The binder, a nanobody, covered a mostly helical surface of a bacterial DUF721 domain-containing protein. One part of that surface was a hydrophobic patch with a glutamate at its edge. The other was a helix rich in charged side chains, mainly acidic, and the loop that followed it.

Target sequence: MKKRRRPVLRNSADYERAENSSRPLAEVIQHFLRVSRMQGKLDEVEVREAWREVFGTAIENRTRKLHLQKDGTLLCMLDSGPLKEEFQHGKQDIVDRLNEHLGRTVVRQVRIL

Starting nanobody: QVQLVESGGGVVQPGRSLRLSCAASGFTGEVIFSGWYRQAPGKQRELVASIIERSGKINYADSVKGRFTISRDNSKNTMYLQMNSLKPEDTAVYYCAKREDGSGYLSKKYWGQGTQVTVSS

Folding the sequences together gives this model.
């Protein structure tokens, strides 16, 4: 069994294309789908890092669930009622801060569970 | 009171350059994020270039990489966006924005009023 579930393209040779553009359409579609799934996994890792860096370890330690859905919705469960209430009233600020840290739009909305 | 004032917009031909300025005043807390955004008619506002102030990390939208450069002159409290090789699709109102570190877990973001950039023949 492989240690990795999916190949990650690590060097320029993995991205090399046929110079005559003779790649069958099915291969192009399959390559696109693979890259898209890898991007989604990388996005979630970066969002978890951004959460820790933006809000600190105190908030990270009180975060019971943090999950980025494919549509850009960040699901967040906090184990403190006062903290949940504060974050519920600042959802757009949370979105903005995370995307500022990432330097691109990854999170589109936050749902506080 | 915080003010952000953009300047340097105008009408230019494709392939030309513009330099936008964002003069900042009135911050009493630490600025932790500085960025340029743009909004074309009928489109959502998008991040164009940014600086994460604590790390110095600079980010660019893919559509402007290699053509636009964000910079600043801290002695003048001014941020710049050098826009080279301008294209018609760069036509938009450009806004600067800065985030001030605040109390609690949320912080405050300030916006300028915007400056129009029009690229057309």
């Amino acid at each position: 069994m492989k240690k990795r579930r999916r190949p990650v393209l690590r060097n320029s040779a993995d991205y090399e294309r046929a110079e005559n553009s003779s790649r069958p359409l099915a291969e192009v579609i399959q390559h696109f789908l693979r890259v898209s799934r890898m991007q989604g996994k990388l996005d979630e890792v970066e969002v978890r890092e951004a959460w820790r860096e933006v809000f600190g370890t105190a908030i990270e330690n009180r975060t019971r669930k943090l999950h980025l859905q494919k549509d850009g919705t960040l699901l967040c469960m906090l184990d403190s009622g006062p903290l949940k209430e504060e974050f519920q009233h600042g959802k757009q600020d949370i979105v903005d801060r995370l995307n500022e840290h990432l330097g691109r739009t990854v999170v589109r909305q936050v749902r506080i569970l | 009171q915080v003010q952000l004032v953009e300047s340097g917009g105008g009408v230019v031909q494709p392939g030309r350059s513009l330099r936008l300025s964002c003069a900042a005043s009135g911050f009493t807390g630490e600025v932790i994020f500085s960025g340029w955004y743009r909004q074309a008619p009928g489109k959502q506002r998008e991040l164009v270039a940014s600086i994460i102030e604590r790390s110095g990390k600079i980010n660019y939208a893919d559509s402007v990489k290699g053509r636009f450069t964000i910079s600043r002159d801290n002695s003048k409290n001014t941020m710049y966006l050098q826009m080279n090789s301008l294209k018609p699709e760069d036509t938009a109102v450009y806004y600067c924005a800065k985030r001030e570190d605040g109390s609690g877990y949320l912080s405050k973001k300030y916006w300028g009023q915007g400056t129009q950039v029009t690229v057309s023949s």

All structures and outcomes here came from a structure prediction model, and binding was never measured. Residues are numbered sequentially along each chain, not by an antibody scheme, and belong to the binder unless assigned to the target.

The starting design, the first lead, made most of its contacts through CDR3. Tyr105 lay against target Ile59, Leu83, Glu86 and Phe87, and Leu106 against target Asp93. Arg99 formed salt bridges with target Asp93 and Glu100, and Lys109 also paired with that glutamate. Elsewhere, Phe33 met target Glu100, Ile52 met target His101, and Leu47 and Asn59 met target Gly103.

The first design had glycine in place of Asn59, isoleucine in place of Arg99 and alanine in place of Tyr105. Predicted binding was far weaker, and the nanobody could not be placed reliably. The swaps removed a CDR2 side chain, the charge that paired with target Asp93 and Glu100, and the ring on the hydrophobic patch. Any of these losses could have contributed.

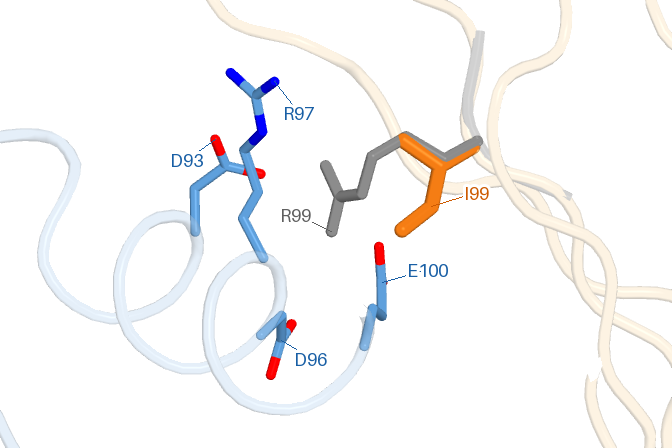
Isoleucine (orange) in place of Arg99 (gray), laid onto the earlier pose, with target Asp93, Asp96, Arg97 and Glu100 in blue. Throughout, dashed lines are the polar contacts of just the one model drawn; a bond that most other predictions lack is treated as absent in the text.

With valine in place of Ile32 and alanine in place of Phe33, both in CDR1, computed binding stayed about level. Position 32 still only grazed target Arg97, and alanine kept the contact with target Glu100. Lys57 and Asn59 gained hydrogen bonds to the backbone of target His101, and Ser107 settled against target Arg97, perhaps offsetting the missing ring. The swaps were not kept.

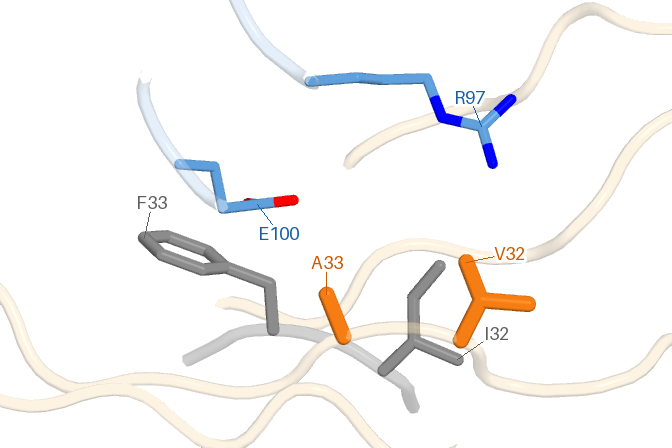
Alanine in place of Phe33 and valine in place of Ile32, with target Arg97 and Glu100.

Isoleucine in place of Phe33, with arginine in place of Lys57 in CDR2, was predicted to impair binding. Position 33 stayed against target Glu100, and position 57 still barely reached target His101. Tyr37 gained a hydrogen bond to target Glu100, but Arg99 stopped packing against that residue and Ile52 came off target His101, which may explain the decline.

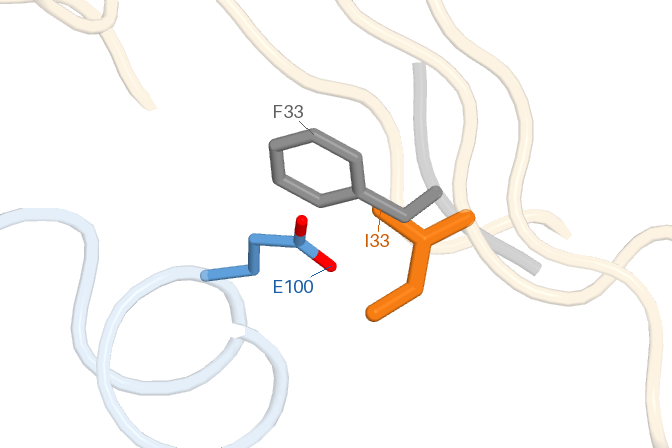
Isoleucine in place of Phe33, beside target Glu100.

A design with valine in place of Phe33, histidine in place of Arg99 and tyrosine in place of Ser107 was expected to be a much weaker binder. It had no dependable pose. Histidine is shorter than arginine and mostly neutral, so it probably could not sustain the salt bridges. Tyrosine also added bulk in CDR3 where serine had only brushed target Asp93 and Arg97.

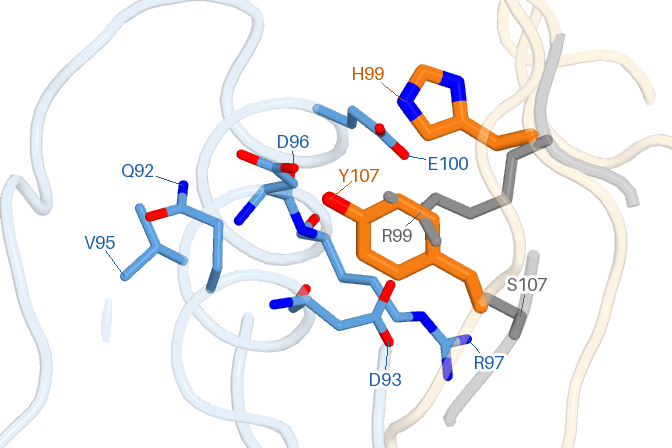
Histidine in place of Arg99 and tyrosine in place of Ser107, laid onto the earlier pose near target Asp93, Asp96, Arg97 and Glu100.

Leucine in place of Phe33 and lysine in place of Arg99 sent computed binding sharply down, leaving the pose uncertain. Lysine kept the positive charge but lacked the broad guanidinium group that suits bridging two acids such as target Asp93 and Glu100. Charge alone may therefore have been insufficient, although the leucine could have shared the blame.

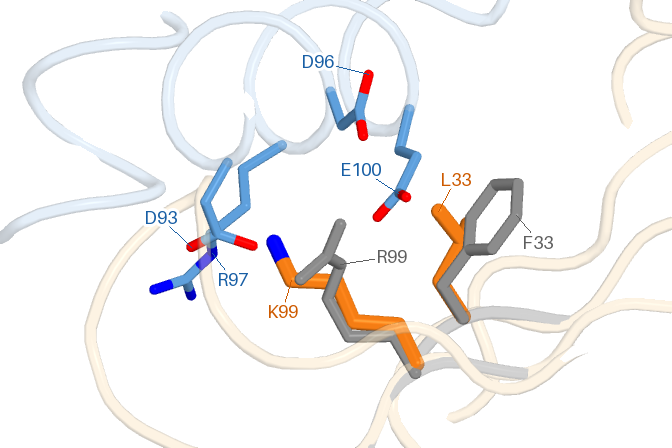
Lysine in place of Arg99 and leucine in place of Phe33, laid onto the earlier pose near target Asp93, Asp96, Arg97 and Glu100.

The next design had threonine in place of Ser50, serine in place of Leu106 and arginine in place of Lys109. Predicted binding was stronger. Where lysine had paired only with target Glu100, arginine bridged both Asp96 and Glu100, a turn apart on the target helix. Thr50 in CDR2 came into light contact with target Glu100 and Gly103, while Ser106 gave up most of the contact with target Asp93. Framework Leu47 gained packing against target Asn99 and Arg104. The extra salt bridge was a plausible cause, though it was not isolated. All three swaps passed into the current lead.

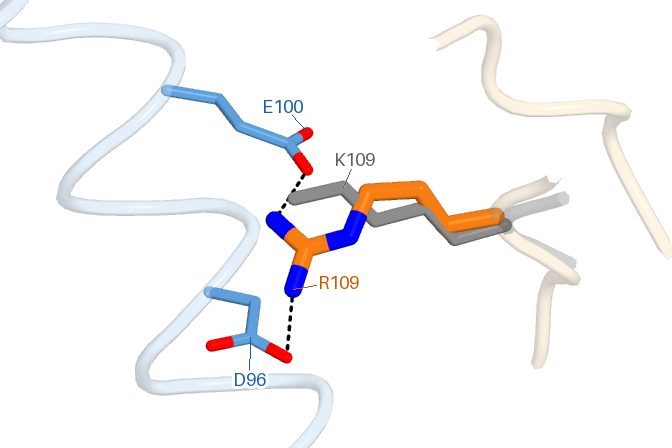
Arginine in place of Lys109, with target Asp96 and Glu100.

Isoleucine in place of Phe33, together with leucine in place of Arg99, was predicted to impair binding severely. No credible pose emerged. Leucine offered only hydrocarbon to target Asp93 and Glu100, so the loss of arginine's salt bridges was a likely factor.

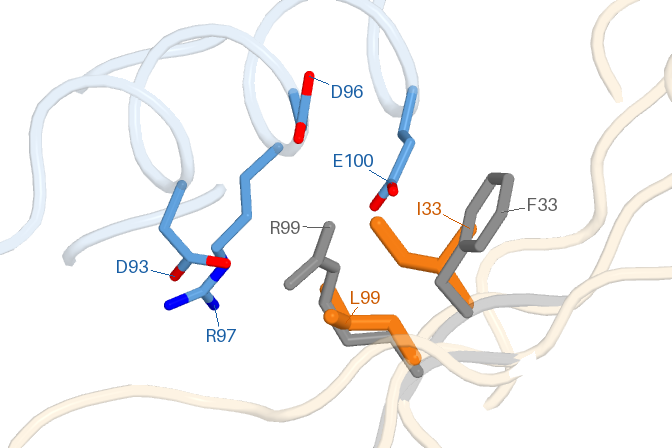
Leucine in place of Arg99 and isoleucine in place of Phe33, laid onto the earlier pose near target Asp93, Asp96, Arg97 and Glu100.

With glutamate in place of Gly104 and aspartate in place of Ser107, predicted binding was far weaker, and the complex could not be modelled with confidence. Gly104 had made no lasting contact, and Ser107 only slight ones. Two new acids in CDR3 may have been repelled by target Glu86 and Asp93, or the loop may have needed glycine's flexibility.

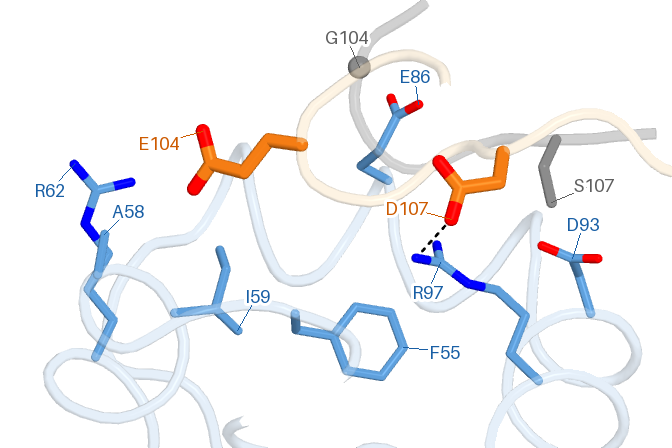
Aspartate in place of Ser107 and glutamate in place of Gly104, with target residues including Arg62, Glu86, Asp93 and Arg97.

Serine in place of Thr50 and phenylalanine in place of Ser106 left computed binding essentially unchanged. The ring lay against target Glu86, Phe87, Gly90, Asp93 and Ile94, much more than serine had reached, and Tyr105 gained target Phe55. However, position 50 lost its light contacts, and Leu47 came away from target Asn99 and Arg104. Gains and losses may have cancelled, and the current lead stood.

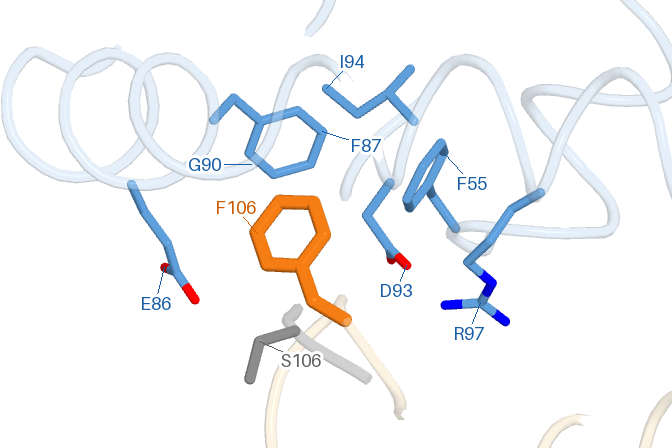
Phenylalanine in place of Ser106, with target residues including Glu86, Phe87, Gly90, Asp93 and Ile94.

A design carrying isoleucine in place of Phe33 and phenylalanine in place of Tyr105 was expected to be a weaker binder. Without its hydroxyl, the ring at 105 kept target Glu86 and Phe87 but exchanged target Ile59 for Phe55. Ile33 touched target His101 as well as Glu100, and Asn59 gained target Leu102. These contacts did not explain the decline.

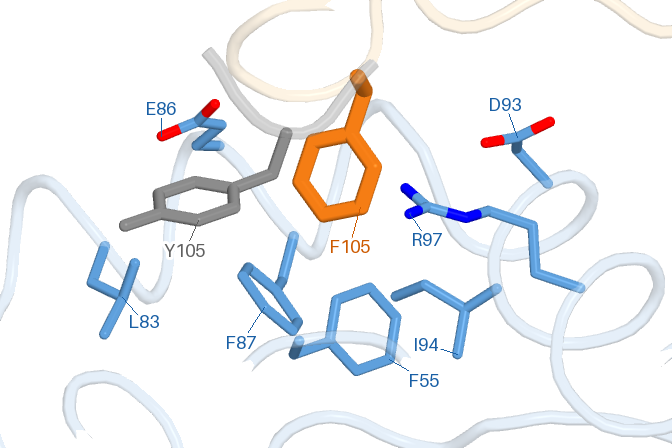
Phenylalanine in place of Tyr105, with target residues including Phe55, Leu83, Glu86 and Phe87.

Tryptophan in place of Phe33, with alanine in place of Ser107, was predicted to improve binding. The indole kept the packing against target Glu100 and added a hydrogen bond to its backbone, which a phenyl ring cannot donate. Framework Tyr37 and Leu47 closed against the same glutamate, Tyr37 with a hydrogen bond. Ala107 grazed target Arg97 but no longer target Asp93. The fuller enclosure of the glutamate seemed the likelier cause, though the swaps were not separated. Both joined the current lead.

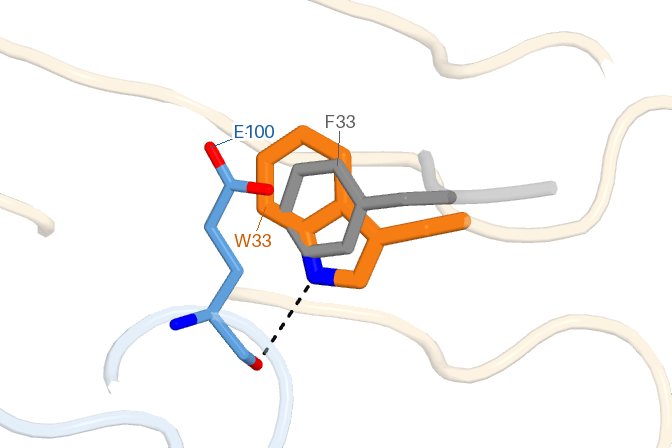
Tryptophan in place of Phe33, beside target Glu100.

With aspartate in place of Arg54 in CDR2 and arginine in place of Asp101 in CDR3, computed binding went up. Neither position made a steady target contact before or after, and Leu47 lost its packing against target Arg104, so the contacts offered no explanation. Longer-range electrostatics or loop shape may have played a part. This design became the current lead.

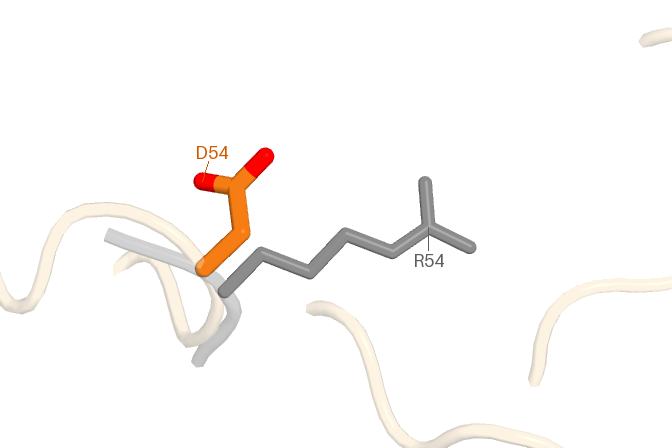
Aspartate in place of Arg54, with no target residue near enough to draw.

Aspartate in place of Asn59, glycine in place of Ala107 and asparagine in place of Arg109 made predicted binding much weaker, with no trustworthy pose. Neutral asparagine could not replace the salt bridges to target Asp96 and Glu100. A new acid at the contact with target Gly103 and a more flexible CDR3 may have added to the loss.

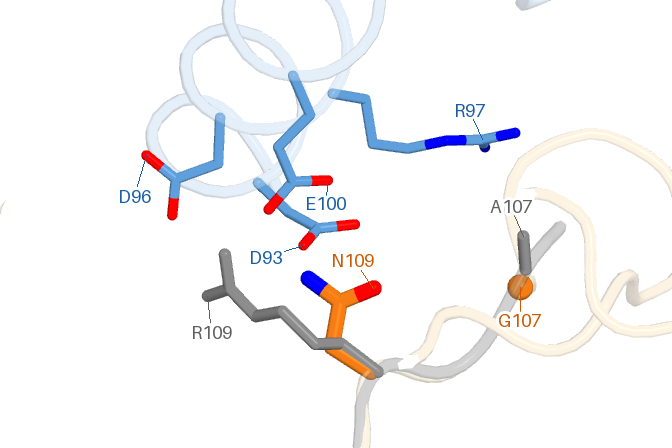
Asparagine in place of Arg109 and glycine in place of Ala107, laid onto the earlier pose near target Asp93, Asp96, Arg97 and Glu100.

Another design had asparagine in place of Trp33 and arginine in place of Tyr105. Computed binding went down steeply. Arg105 formed a salt bridge with target Glu86 and still met target Ile59, but it lost the aromatic partners, target Phe55 and Phe87. Asn33 hardly reached target Glu100, and Tyr37 and Leu47 lost their hold there too. The new ion pair apparently could not make up for poorer packing at both sites.

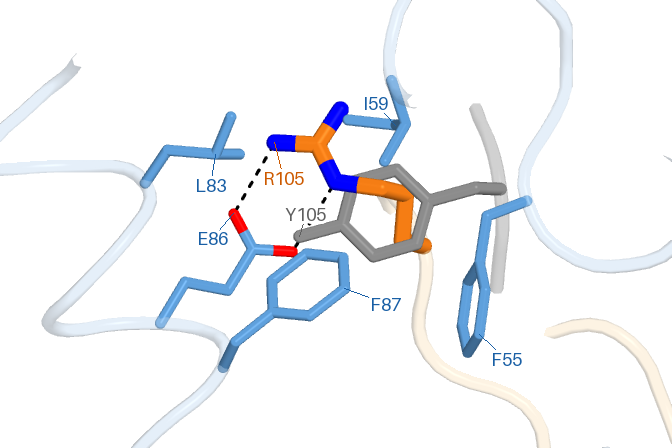
Arginine in place of Tyr105, with target Phe55, Ile59, Leu83, Glu86 and Phe87.

Arginine in place of Ser106 and leucine in place of Ala107 were predicted to impair binding greatly. Both small residues had just brushed target Arg97. Leucine now pressed against it, Arg106 found no steady partner, and Tyr105 lost its hydrogen bond to target Glu86. The added bulk may have disturbed the seating of CDR3.

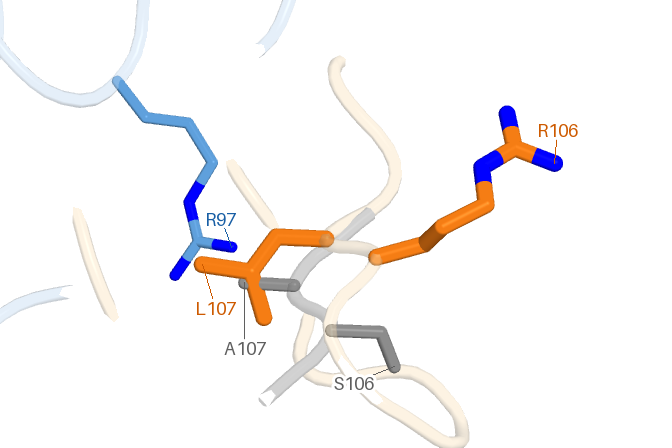
Arginine in place of Ser106 and leucine in place of Ala107, with target Arg97.

With arginine in place of Ile52 in CDR2 and leucine in place of Ser106, the nanobody was expected to be a far weaker binder. Arg52 kept the packing against target His101 and added a hydrogen bond to it and a salt bridge to target Glu53. Position 106 still only skimmed target Arg97, and Leu47 shifted from target Asn99 to Gly103. The contacts did not account for so large a drop, though stripping water from the arginine may have been costly.

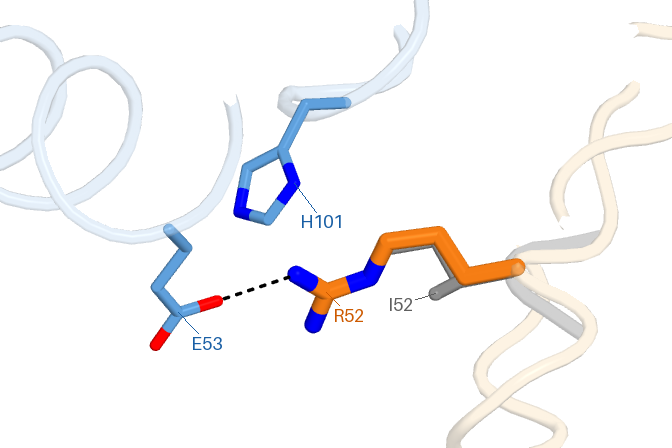
Arginine in place of Ile52, with target Glu53 and His101.

Glycine in place of Tyr105 and serine in place of Arg109 gave weaker predicted binding and a different pose. Gly105 had none of the ring's contacts with the hydrophobic patch and merely grazed target Glu53. Ser109 made a hydrogen bond to target Glu100 where arginine had bridged two acids. Losing both anchors probably let the nanobody shift.

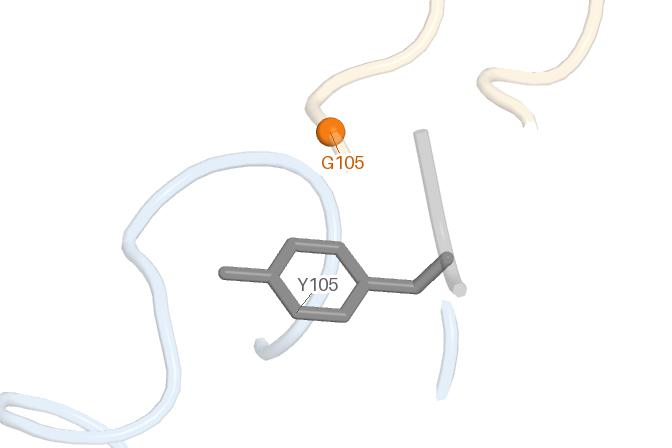
Glycine in place of Tyr105, with the old binder laid onto the new pose and no target residue near enough to draw.

The best design overall was the lead that combined Trp33, Thr50, Asp54, Arg101, Ser106, Ala107 and Arg109. It was expected to be a far stronger binder than the starting nanobody, and its interface was modelled with confidence.

Final sequence: QVQLVESGGGVVQPGRSLRLSCAASGFTGEVIWSGWYRQAPGKQRELVATIIEDSGKINYADSVKGRFTISRDNSKNTMYLQMNSLKPEDTAVYYCAKRERGSGYSAKRYWGQGTQVTVSS

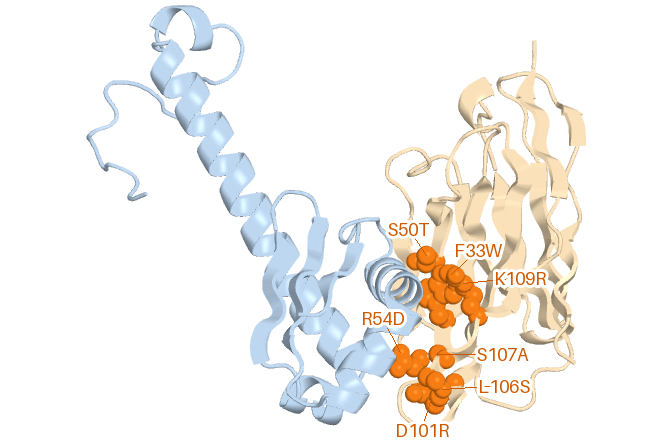
The whole final complex, with the target in pale blue, the binder in pale orange and the side chains that differ from the start as orange spheres.

The predictions favored arginines at binder positions 99 and 109, facing target Asp93, Asp96 and Glu100, and tyrosine at 105, covering target Phe55, Ile59 and Phe87 while hydrogen bonding to target Glu86. Every design that replaced one of these fared worse, even with lysine at 99 or phenylalanine at 105, though always alongside other swaps. They also favored tryptophan at 33, which enclosed target Glu100 together with Tyr37 and Leu47, while Ile52 and Asn59 covered target His101 and Gly103. Asp54 and Arg101 were favored as a pair despite making no steady contact.

Position 107 appeared best kept small, whereas 106 accommodated serine or phenylalanine. The predictions went against designs with acids at 104 and 107, bulk at 107, isoleucine at 33, or arginine at 52, 105 or 106, even when a new salt bridge formed. They favored positive charge directed at the acidic helix, supported by aromatic side chains able both to pack and to hydrogen bond.